The binder, an antibody Fv, covered a mostly helical surface on a putative bacterial pterin-4-alpha-carbinolamine dehydratase. On one side, a helix near the target's N-terminus exposed glutamates and small side chains. On the other, the C-terminal helix presented acidic and basic residues beside a small nonpolar patch.

Target sequence: MKTPLLSSEELTASLATLNGWAVEGKEIVKTFKFAAYLAGIDFVSKLGHAAEAMNHHPDLIVGWRKVTVKLSTHSAGGLTELDLTLAREAEKIASA

Starting Fv: VH: EVQLQQSGADLVKPGASVKLSCTASGFTHTNYWIHWVKQRPEQGLEWIGRIFLKNGYTKYDPKFQGKATITTDTSSNTAYLQLSSLTSEDTAVYYCASEPRGYYDAMEYWGQGTSVTVSS VL: DIQMTQSPASLSASVGETVTITCRASGNILTWFAWYQQKQGKSPQLLVYSASNLADGVPSRFSGSGSGTQYSLKINSLQPEDFGSYYCQHHFLLSVTFGGGTKLEIK

A model of the two together, with the target as the first chain:
Amino acid sequence: MKTPLLSSEELTASLATLNGWAVEGKEIVKTFKFAAYLAGIDFVSKLGHAAEAMNHHPDLIVGWRKVTVKLSTHSAGGLTELDLTLAREAEKIASA
Amino acid sequence: EVQLQQSGADLVKPGASVKLSCTASGFTHTNYWIHWVKQRPEQGLEWIGRIFLKNGYTKYDPKFQGKATITTDTSSNTAYLQLSSLTSEDTAVYYCASEPRGYYDAMEYWGQGTSVTVSS
Amino acid sequence: DIQMTQSPASLSASVGETVTITCRASGNILTWFAWYQQKQGKSPQLLVYSASNLADGVPSRFSGSGSGTQYSLKINSLQPEDFGSYYCQHHFLLSVTFGGGTKLEIK
């Protein structure tokens, strides 16, 4: 059974429970900022392990003391609960 | 100090509906979840669903779809649980519990519970 | 749906003993996991969140551990006030499931 797409209404309401995530096309995106470059690398490593455990992977763009996280469910052609779950995981890792 | 105050005990007839309330105090914002949890006599905990106080976004356990309706009145920091078409299986204590937004992933504060008894 | 299997269902122990309660999830829940204590006639109370973090006011004789699919609550040197029921809980994939509970009784 495929994971169902989030309706635009459900997506809007659920994203309001998170801070700083924006919808860009078929993706949700947030840029996380860090006090040091290596803190961003550590964040990427931890989020990468979580993504592998879920078998659901973000695109990650590492910059100077920042990491941009992009999430989508390609097999569903949009956004699903898996994208929200990994967004929550990213928030948990970043706040730790 | 955060506190959750629940409405009083109800004795109801089969087939009727009941609406329970849970009023939060001590929060300085509305960015938090209220959960509803069922506990039958001498039984474990069952999650019914949750509501985000700020915008009324809900999520239910599939088992309670159609049985339970969770609503909120953000002006009074109150969440409601309505149970419909009551049967003896609905006899239980019902708890509300809060989950602060952010890195908490657990029900940190609990109400005192509301006993609902369904008798013929 | 991710199921939680909590064991044992009941446990008898003496004051001063060390006990361990376990929960197994049917899939990886990435430490979206909590432990609750419920004393008879009372509401549940949070003990551990994020698998290993003690809630405020919880004595250090309690400890949580685990990751992935396996989680444990350890209680060192049991005190009289520790007897009651214990529940695990996951909050993964935007859903919540409680374990079946463990009743901890004085021997």

Every structure and binding outcome described here came from prediction, and nothing was measured. Binder residues carry H: for the heavy chain or L: for the light chain, and target residues have no prefix. Numbering runs sequentially along each chain and follows no antibody scheme.

In the starting model, H:Phe52 lay against Ala16 and Thr17, H:Tyr57 touched Glu10, and H:Lys59 formed a salt bridge with Glu81. The light chain covered Ala50, Met54 and the helix face from Glu81 to Lys92. Each variant was made from, and compared with, the best design up to that point, called the parent.

H:Asn55Val, in CDR-H2, left predicted affinity about where it was. The asparagine had only grazed Ala13, and the valine made no consistent contact with the target. Exchanging an amide for a small hydrophobic group apparently mattered little at such a marginal contact, and the starting design remained the parent.

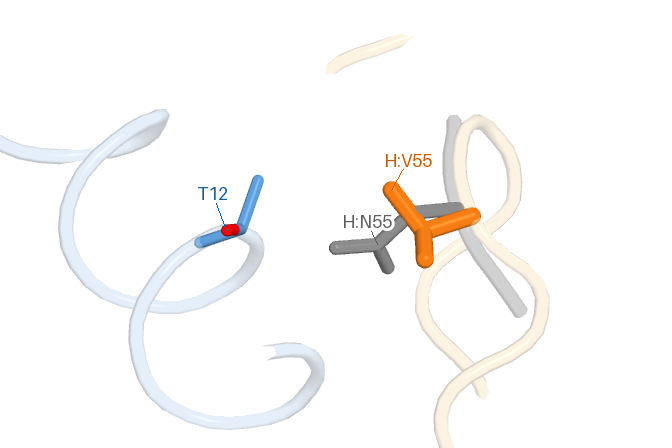
H:Asn55Val is overlaid near Thr12, with the old side chain in gray, the new one in orange and the target in blue. Throughout, dashed lines are the polar contacts of just the one model drawn; the text goes by what most predictions agree on, which may be fewer bonds.

With L:Leu93Phe in CDR-L3, the variant was neither a better nor a poorer predicted binder. Leucine had rested on Thr85, and phenylalanine kept that contact while also reaching Leu82. The site seemed to have room for a larger nonpolar group without rewarding it, so leucine stayed.

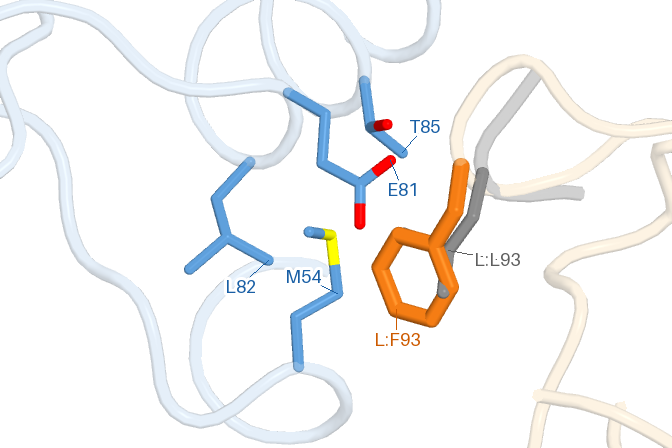
L:Leu93Phe is shown with Met54, Glu81, Leu82 and Thr85.

H:Tyr57Phe, in CDR-H2, gave a better predicted binder. Tyrosine had packed against Glu10, whereas phenylalanine lay against both Glu9 and Glu10. The substitution removed only a hydroxyl, which had shown no hydrogen bond to the target. The plain ring may have settled more easily along the methylene groups of the glutamates, with no polar group to strip of water. This variant became the parent.

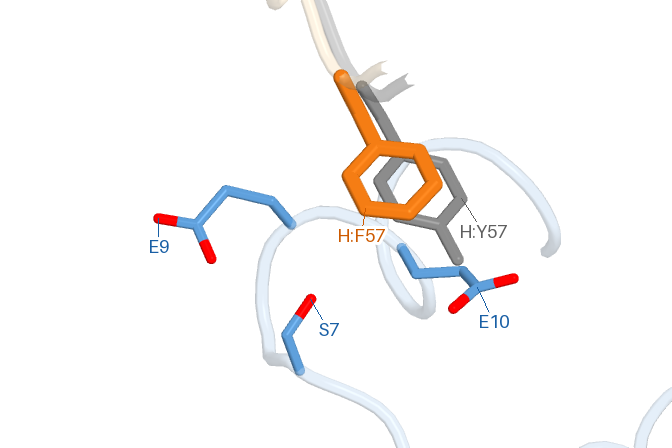
An overlay shows H:Tyr57Phe beside Ser7, Glu9 and Glu10.

Predicted affinity was lower after L:Leu93Val. The valine touched Glu81 but gave up leucine's packing on Thr85. Valine is shorter and branches closer to the backbone, so it probably could not cover the same part of the helix despite being nonpolar. The substitution was dropped.

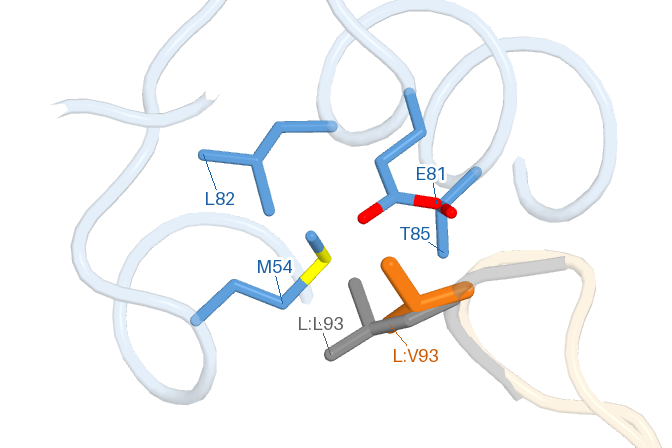
L:Leu93Val appears among Met54, Glu81, Leu82 and Thr85.

The CDR-H1 substitution H:Asn31Val made no appreciable difference to predicted affinity. Asparagine had sat against Ala16, while valine found no lasting partner, and the neighbouring H:Tyr32 picked up a contact with Thr17. The loss and the gain along the same helix may have cancelled. The parent was unchanged.

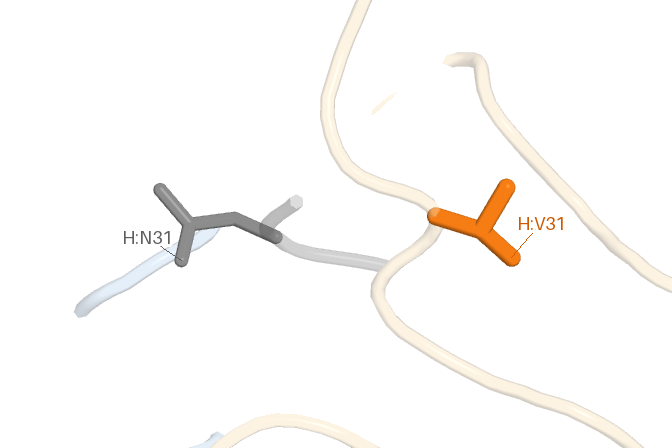
H:Asn31Val is overlaid, with no target residue near enough to draw.

H:Phe52Ile, in CDR-H2, produced a far poorer predicted binder. In the parent, the ring spanned Ala13, Ala16 and Thr17, but isoleucine reached only Thr17. Nearby, H:Asn31 left Ala16, H:Trp33 left Ala13, and H:Asn55 lost a hydrogen bond to the backbone of Glu9. New contacts from H:Asn55 and H:Phe57 to Ala13 did not make up for this. Small side chains leave a helix face fairly flat, which probably suited a broad ring and let it position the surrounding loops. Phenylalanine was retained.

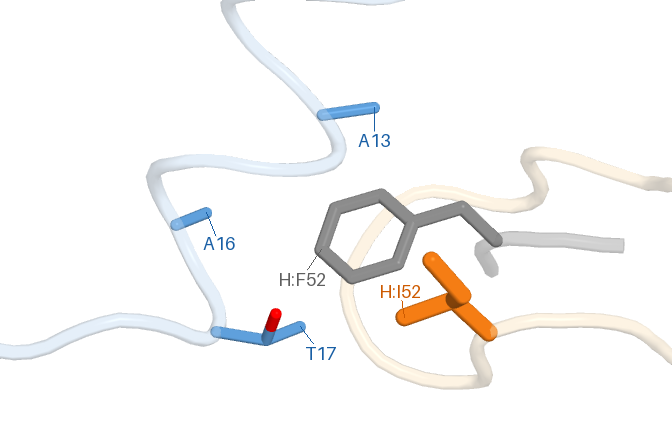
H:Phe52Ile is shown against Ala13, Ala16 and Thr17.

The variant carrying H:Gly102Tyr in CDR-H3 was about level with the parent in predicted affinity. Glycine had just brushed Thr17, and tyrosine, for all its size, formed no stable contact. The ring presumably pointed away from the target, and it was not carried forward.

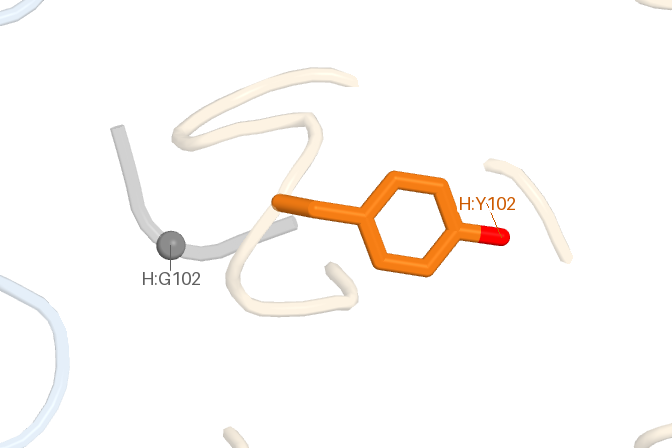
An overlay shows H:Gly102Tyr with no target residue in drawing range.

L:Leu93Asn made the Fv a poorer predicted binder. Asparagine touched Glu81 and replaced the packing on Thr85 with a hydrogen bond to it. An amide must shed water to form such a bond, and the return may have been too small to offset the lost nonpolar contact. Together with the valine and phenylalanine results, this suggested that hydrophobic cover of Thr85 mattered. The parent kept its leucine.

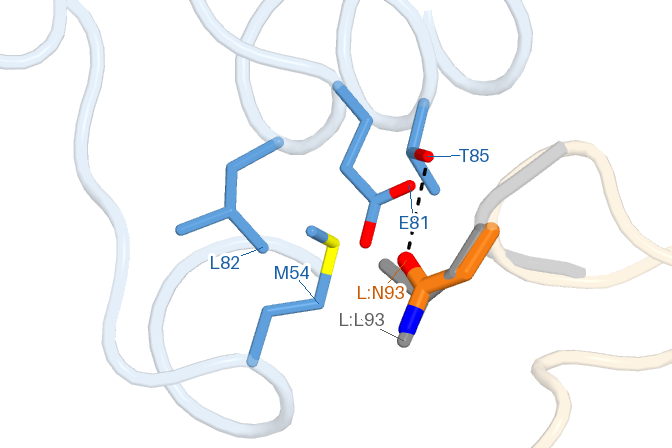
L:Leu93Asn is drawn with Met54, Glu81, Leu82 and Thr85.

Predicted affinity was higher after L:Trp32Phe in CDR-L1. Tryptophan had leaned on Arg88 and Lys92 and hydrogen-bonded to Glu89. Phenylalanine gave up that bond but packed across Thr85, Arg88, Glu89 and Lys92. Elsewhere, H:Tyr103 gained a contact with Leu18 and L:Leu30 lost one with Glu89. The smaller ring plausibly fitted better among the aliphatic stems of the charged side chains. This variant took over as the parent, with H:Phe57 still in place.

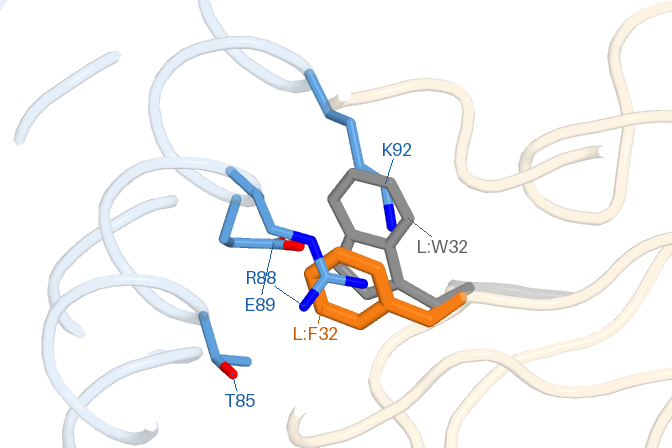
L:Trp32Phe is shown alongside Thr85, Arg88, Glu89 and Lys92.

The combination H:His29Phe/H:Arg101Pro/H:Tyr103Ile/L:Leu94Gly was a better predicted binder. Neither H:His29 nor H:Phe29, in CDR-H1, engaged the target. In CDR-H3, H:Pro101 settled on Thr17, where the arginine had made no regular contact. H:Ile103 kept none of the tyrosine's packing on Leu18, Arg88, Glu91 and Lys92, but the adjacent H:Tyr104 picked up Leu18 and Arg88. In CDR-L3, L:Gly94 exchanged leucine's packing on Glu81 and Arg88 for a hydrogen bond from its backbone to Glu81.

There were apparent costs as well. H:Arg50 came close to the similarly charged Arg88, H:Phe52 lost Thr17, and the backbone hydrogen bonds from L:Leu30 to Lys92 and from L:His91 to Arg88 disappeared. Proline restricts a backbone and glycine frees it, so reshaped loops may explain the net gain, although no single substitution could be credited. All four passed into the new parent.

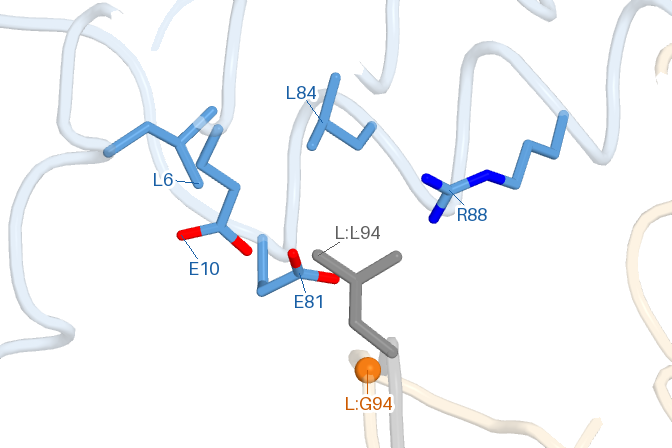
L:Leu94Gly is shown with Leu6, Glu10, Glu81, Leu84 and Arg88.

With L:His91Asp in CDR-L3, predicted affinity was much lower. Histidine had no persistent target contact in this parent, while aspartate formed a salt bridge and a backbone hydrogen bond with Lys92. However, the Fv shifted on the target. H:Trp33 and H:Phe52 lost Ala13 and gained Thr17, H:Asn31 lost Ala16, and H:Asn55 gained a hydrogen bond to the backbone of Ala13. The new charge pair seemed to come at the expense of the heavy chain's fit on the other helix. The variant was discarded.

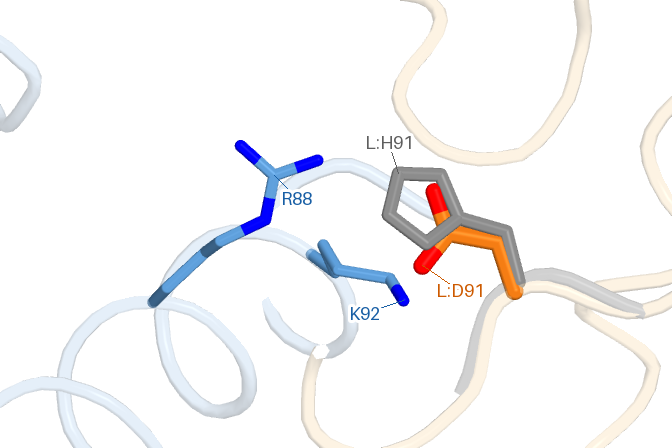
L:His91Asp is overlaid next to Arg88 and Lys92.

H:Glu108Asp, in CDR-H3, yielded an essentially equivalent predicted binder. Neither acid was in sustained contact with the target, so shortening the side chain while keeping its charge probably changed little at the interface. Glutamate remained.

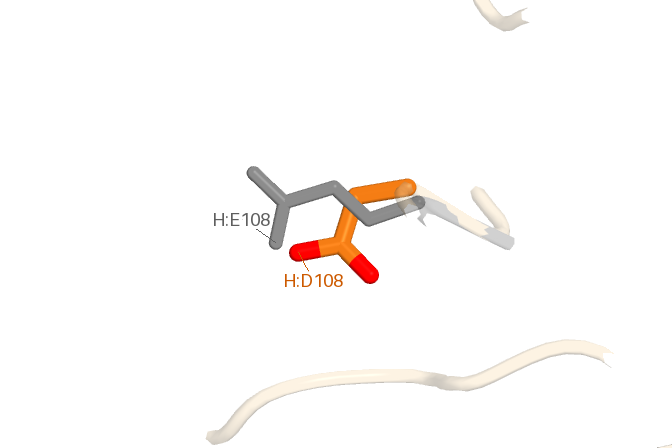
H:Glu108Asp is shown with no target residue close enough to include.

H:Trp33Phe/H:Phe52Tyr/H:Pro101Leu/L:Leu93Lys resulted in a far poorer predicted binder. In the parent, H:Trp33 touched Ala13, H:Phe52 covered Ala13 and Ala16, H:Pro101 met Thr17, and L:Leu93 lay across Glu81, Leu82 and Thr85. The variant could not be placed reliably on the target, leaving no new contacts to interpret. Disturbing the packing on both helices at once may have been too much, but the loss could not be assigned to any one substitution. None was kept.

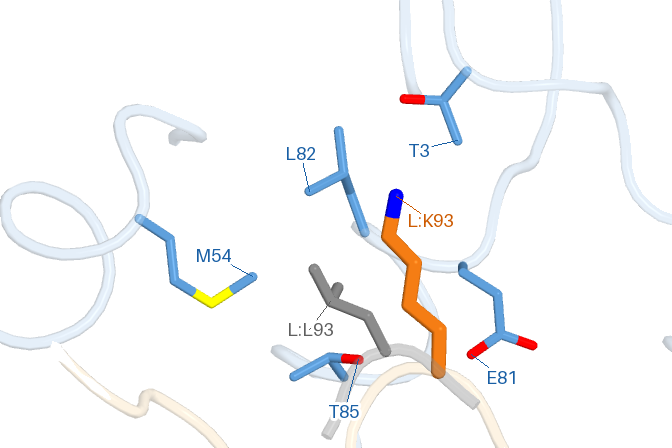
L:Leu93Lys is laid onto the parent's pose near Met54, Glu81, Leu82 and Thr85.

The CDR-H3 variant H:Asp105Gln had lower predicted affinity than the parent. Aspartate had formed a salt bridge with Lys92, whereas the neutral glutamine rested on Arg88. H:Tyr104 also came away from Leu18, Arg88 and Glu91. In exchange, H:Ile103 reached Glu91 and Lys92, and L:Leu30 regained its backbone hydrogen bond to Lys92. The salt bridge may have both attracted the target and held H:Tyr104 in position. Aspartate was retained.

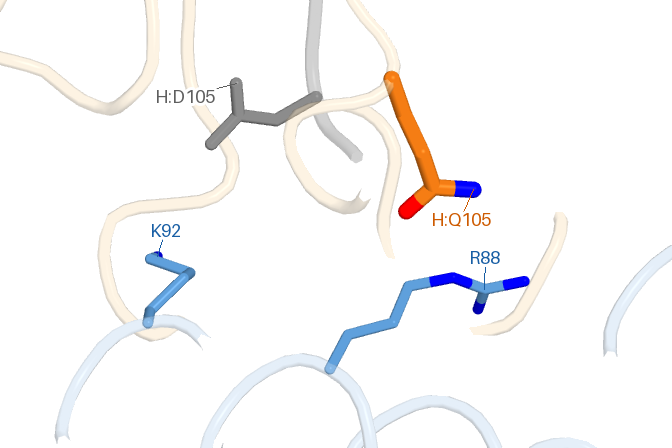
H:Asp105Gln appears beside Arg88 and Lys92.

H:Pro100Gln, in the same loop, gave a poorer predicted binder. Neither residue made a lasting contact with the target, so the contacts did not explain the result. One possibility is that proline's rigidity helped to shape CDR-H3. The parent stayed as it was.

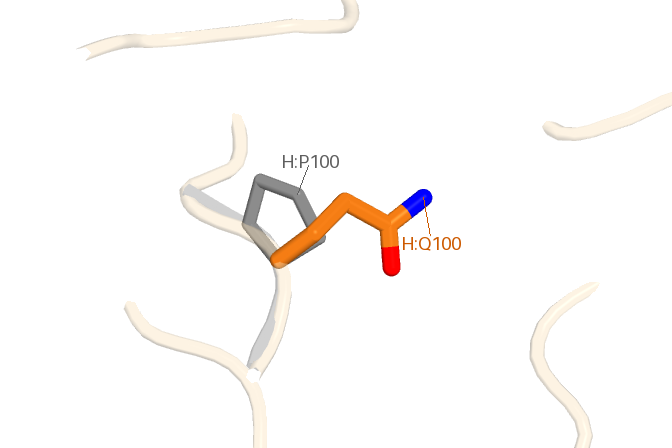
H:Pro100Gln is drawn without target residues, as none lay close enough.

For L:Phe32Arg, in CDR-L1, predicted affinity was far lower. Phenylalanine had covered Thr85, Arg88, Glu89 and Lys92. Arginine kept only Thr85 of these, adding a hydrogen bond to it and a salt bridge with Glu81, while bringing its positive charge close to Arg88. H:Asp105 gained a salt bridge with Arg88, but H:Tyr104 lost Glu91, L:Leu30 lost Glu89, and L:Thr31 lost its backbone hydrogen bond to Lys92. Lost packing and charge repulsion probably outweighed the new polar bonds, and the substitution was rejected.

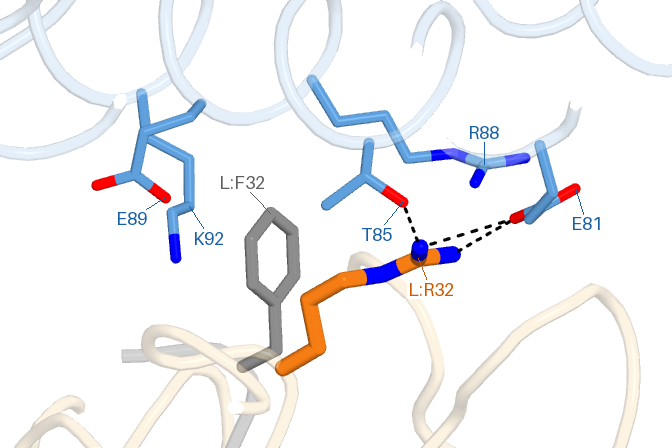
L:Phe32Arg is shown with Glu81, Thr85, Arg88, Glu89 and Lys92.

The best design overall carried H:His29Phe/H:Tyr57Phe/H:Arg101Pro/H:Tyr103Ile/L:Trp32Phe/L:Leu94Gly. It was a far better predicted binder than the starting Fv, and its interface was modelled with confidence.

Final Fv: VH: EVQLQQSGADLVKPGASVKLSCTASGFTFTNYWIHWVKQRPEQGLEWIGRIFLKNGFTKYDPKFQGKATITTDTSSNTAYLQLSSLTSEDTAVYYCASEPPGIYDAMEYWGQGTSVTVSS VL: DIQMTQSPASLSASVGETVTITCRASGNILTFFAWYQQKQGKSPQLLVYSASNLADGVPSRFSGSGSGTQYSLKINSLQPEDFGSYYCQHHFLGSVTFGGGTKLEIK

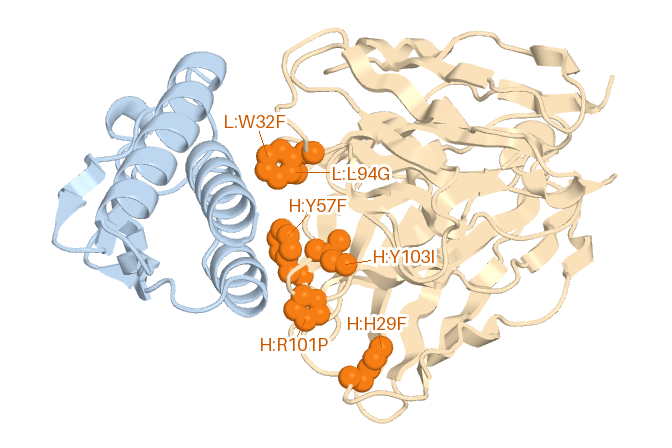
The final complex is shown with the target in pale blue, the binder in pale orange and the side chains that differ from the start as orange spheres.

The predictions favored nonpolar side chains shaped to lie along both helices, even where the target was highly charged. On the N-terminal helix, this meant a broad ring at H:Phe52 over Ala13 and Ala16, flanked by H:Trp33, and a ring without a hydroxyl at H:Phe57 against Glu9 and Glu10. On the C-terminal helix, it meant a compact aromatic at L:Phe32 and a hydrophobic residue long enough to cover Thr85 at L:Leu93, where phenylalanine did about as well. H:Tyr104, L:Leu30 and L:Phe92 added further packing, though they were never varied.

Among the polar contacts, the predictions favored an acid at H:Asp105 opposite Lys92, while the salt bridges from H:Lys59 to Glu10 and Glu81 went untested. They also favored keeping H:Pro100 and L:His91, although neither steadily touched the target in the final model. H:Pro101 and L:Gly94 were supported only as part of their combination. The changes to avoid, on this computed evidence, were beta-branched replacements for H:Phe52 or L:Leu93, polar groups in place of the packing around Thr85, and a positive charge in place of L:Phe32. A new hydrogen bond or salt bridge was no guarantee of higher predicted affinity when it displaced packing that already fitted.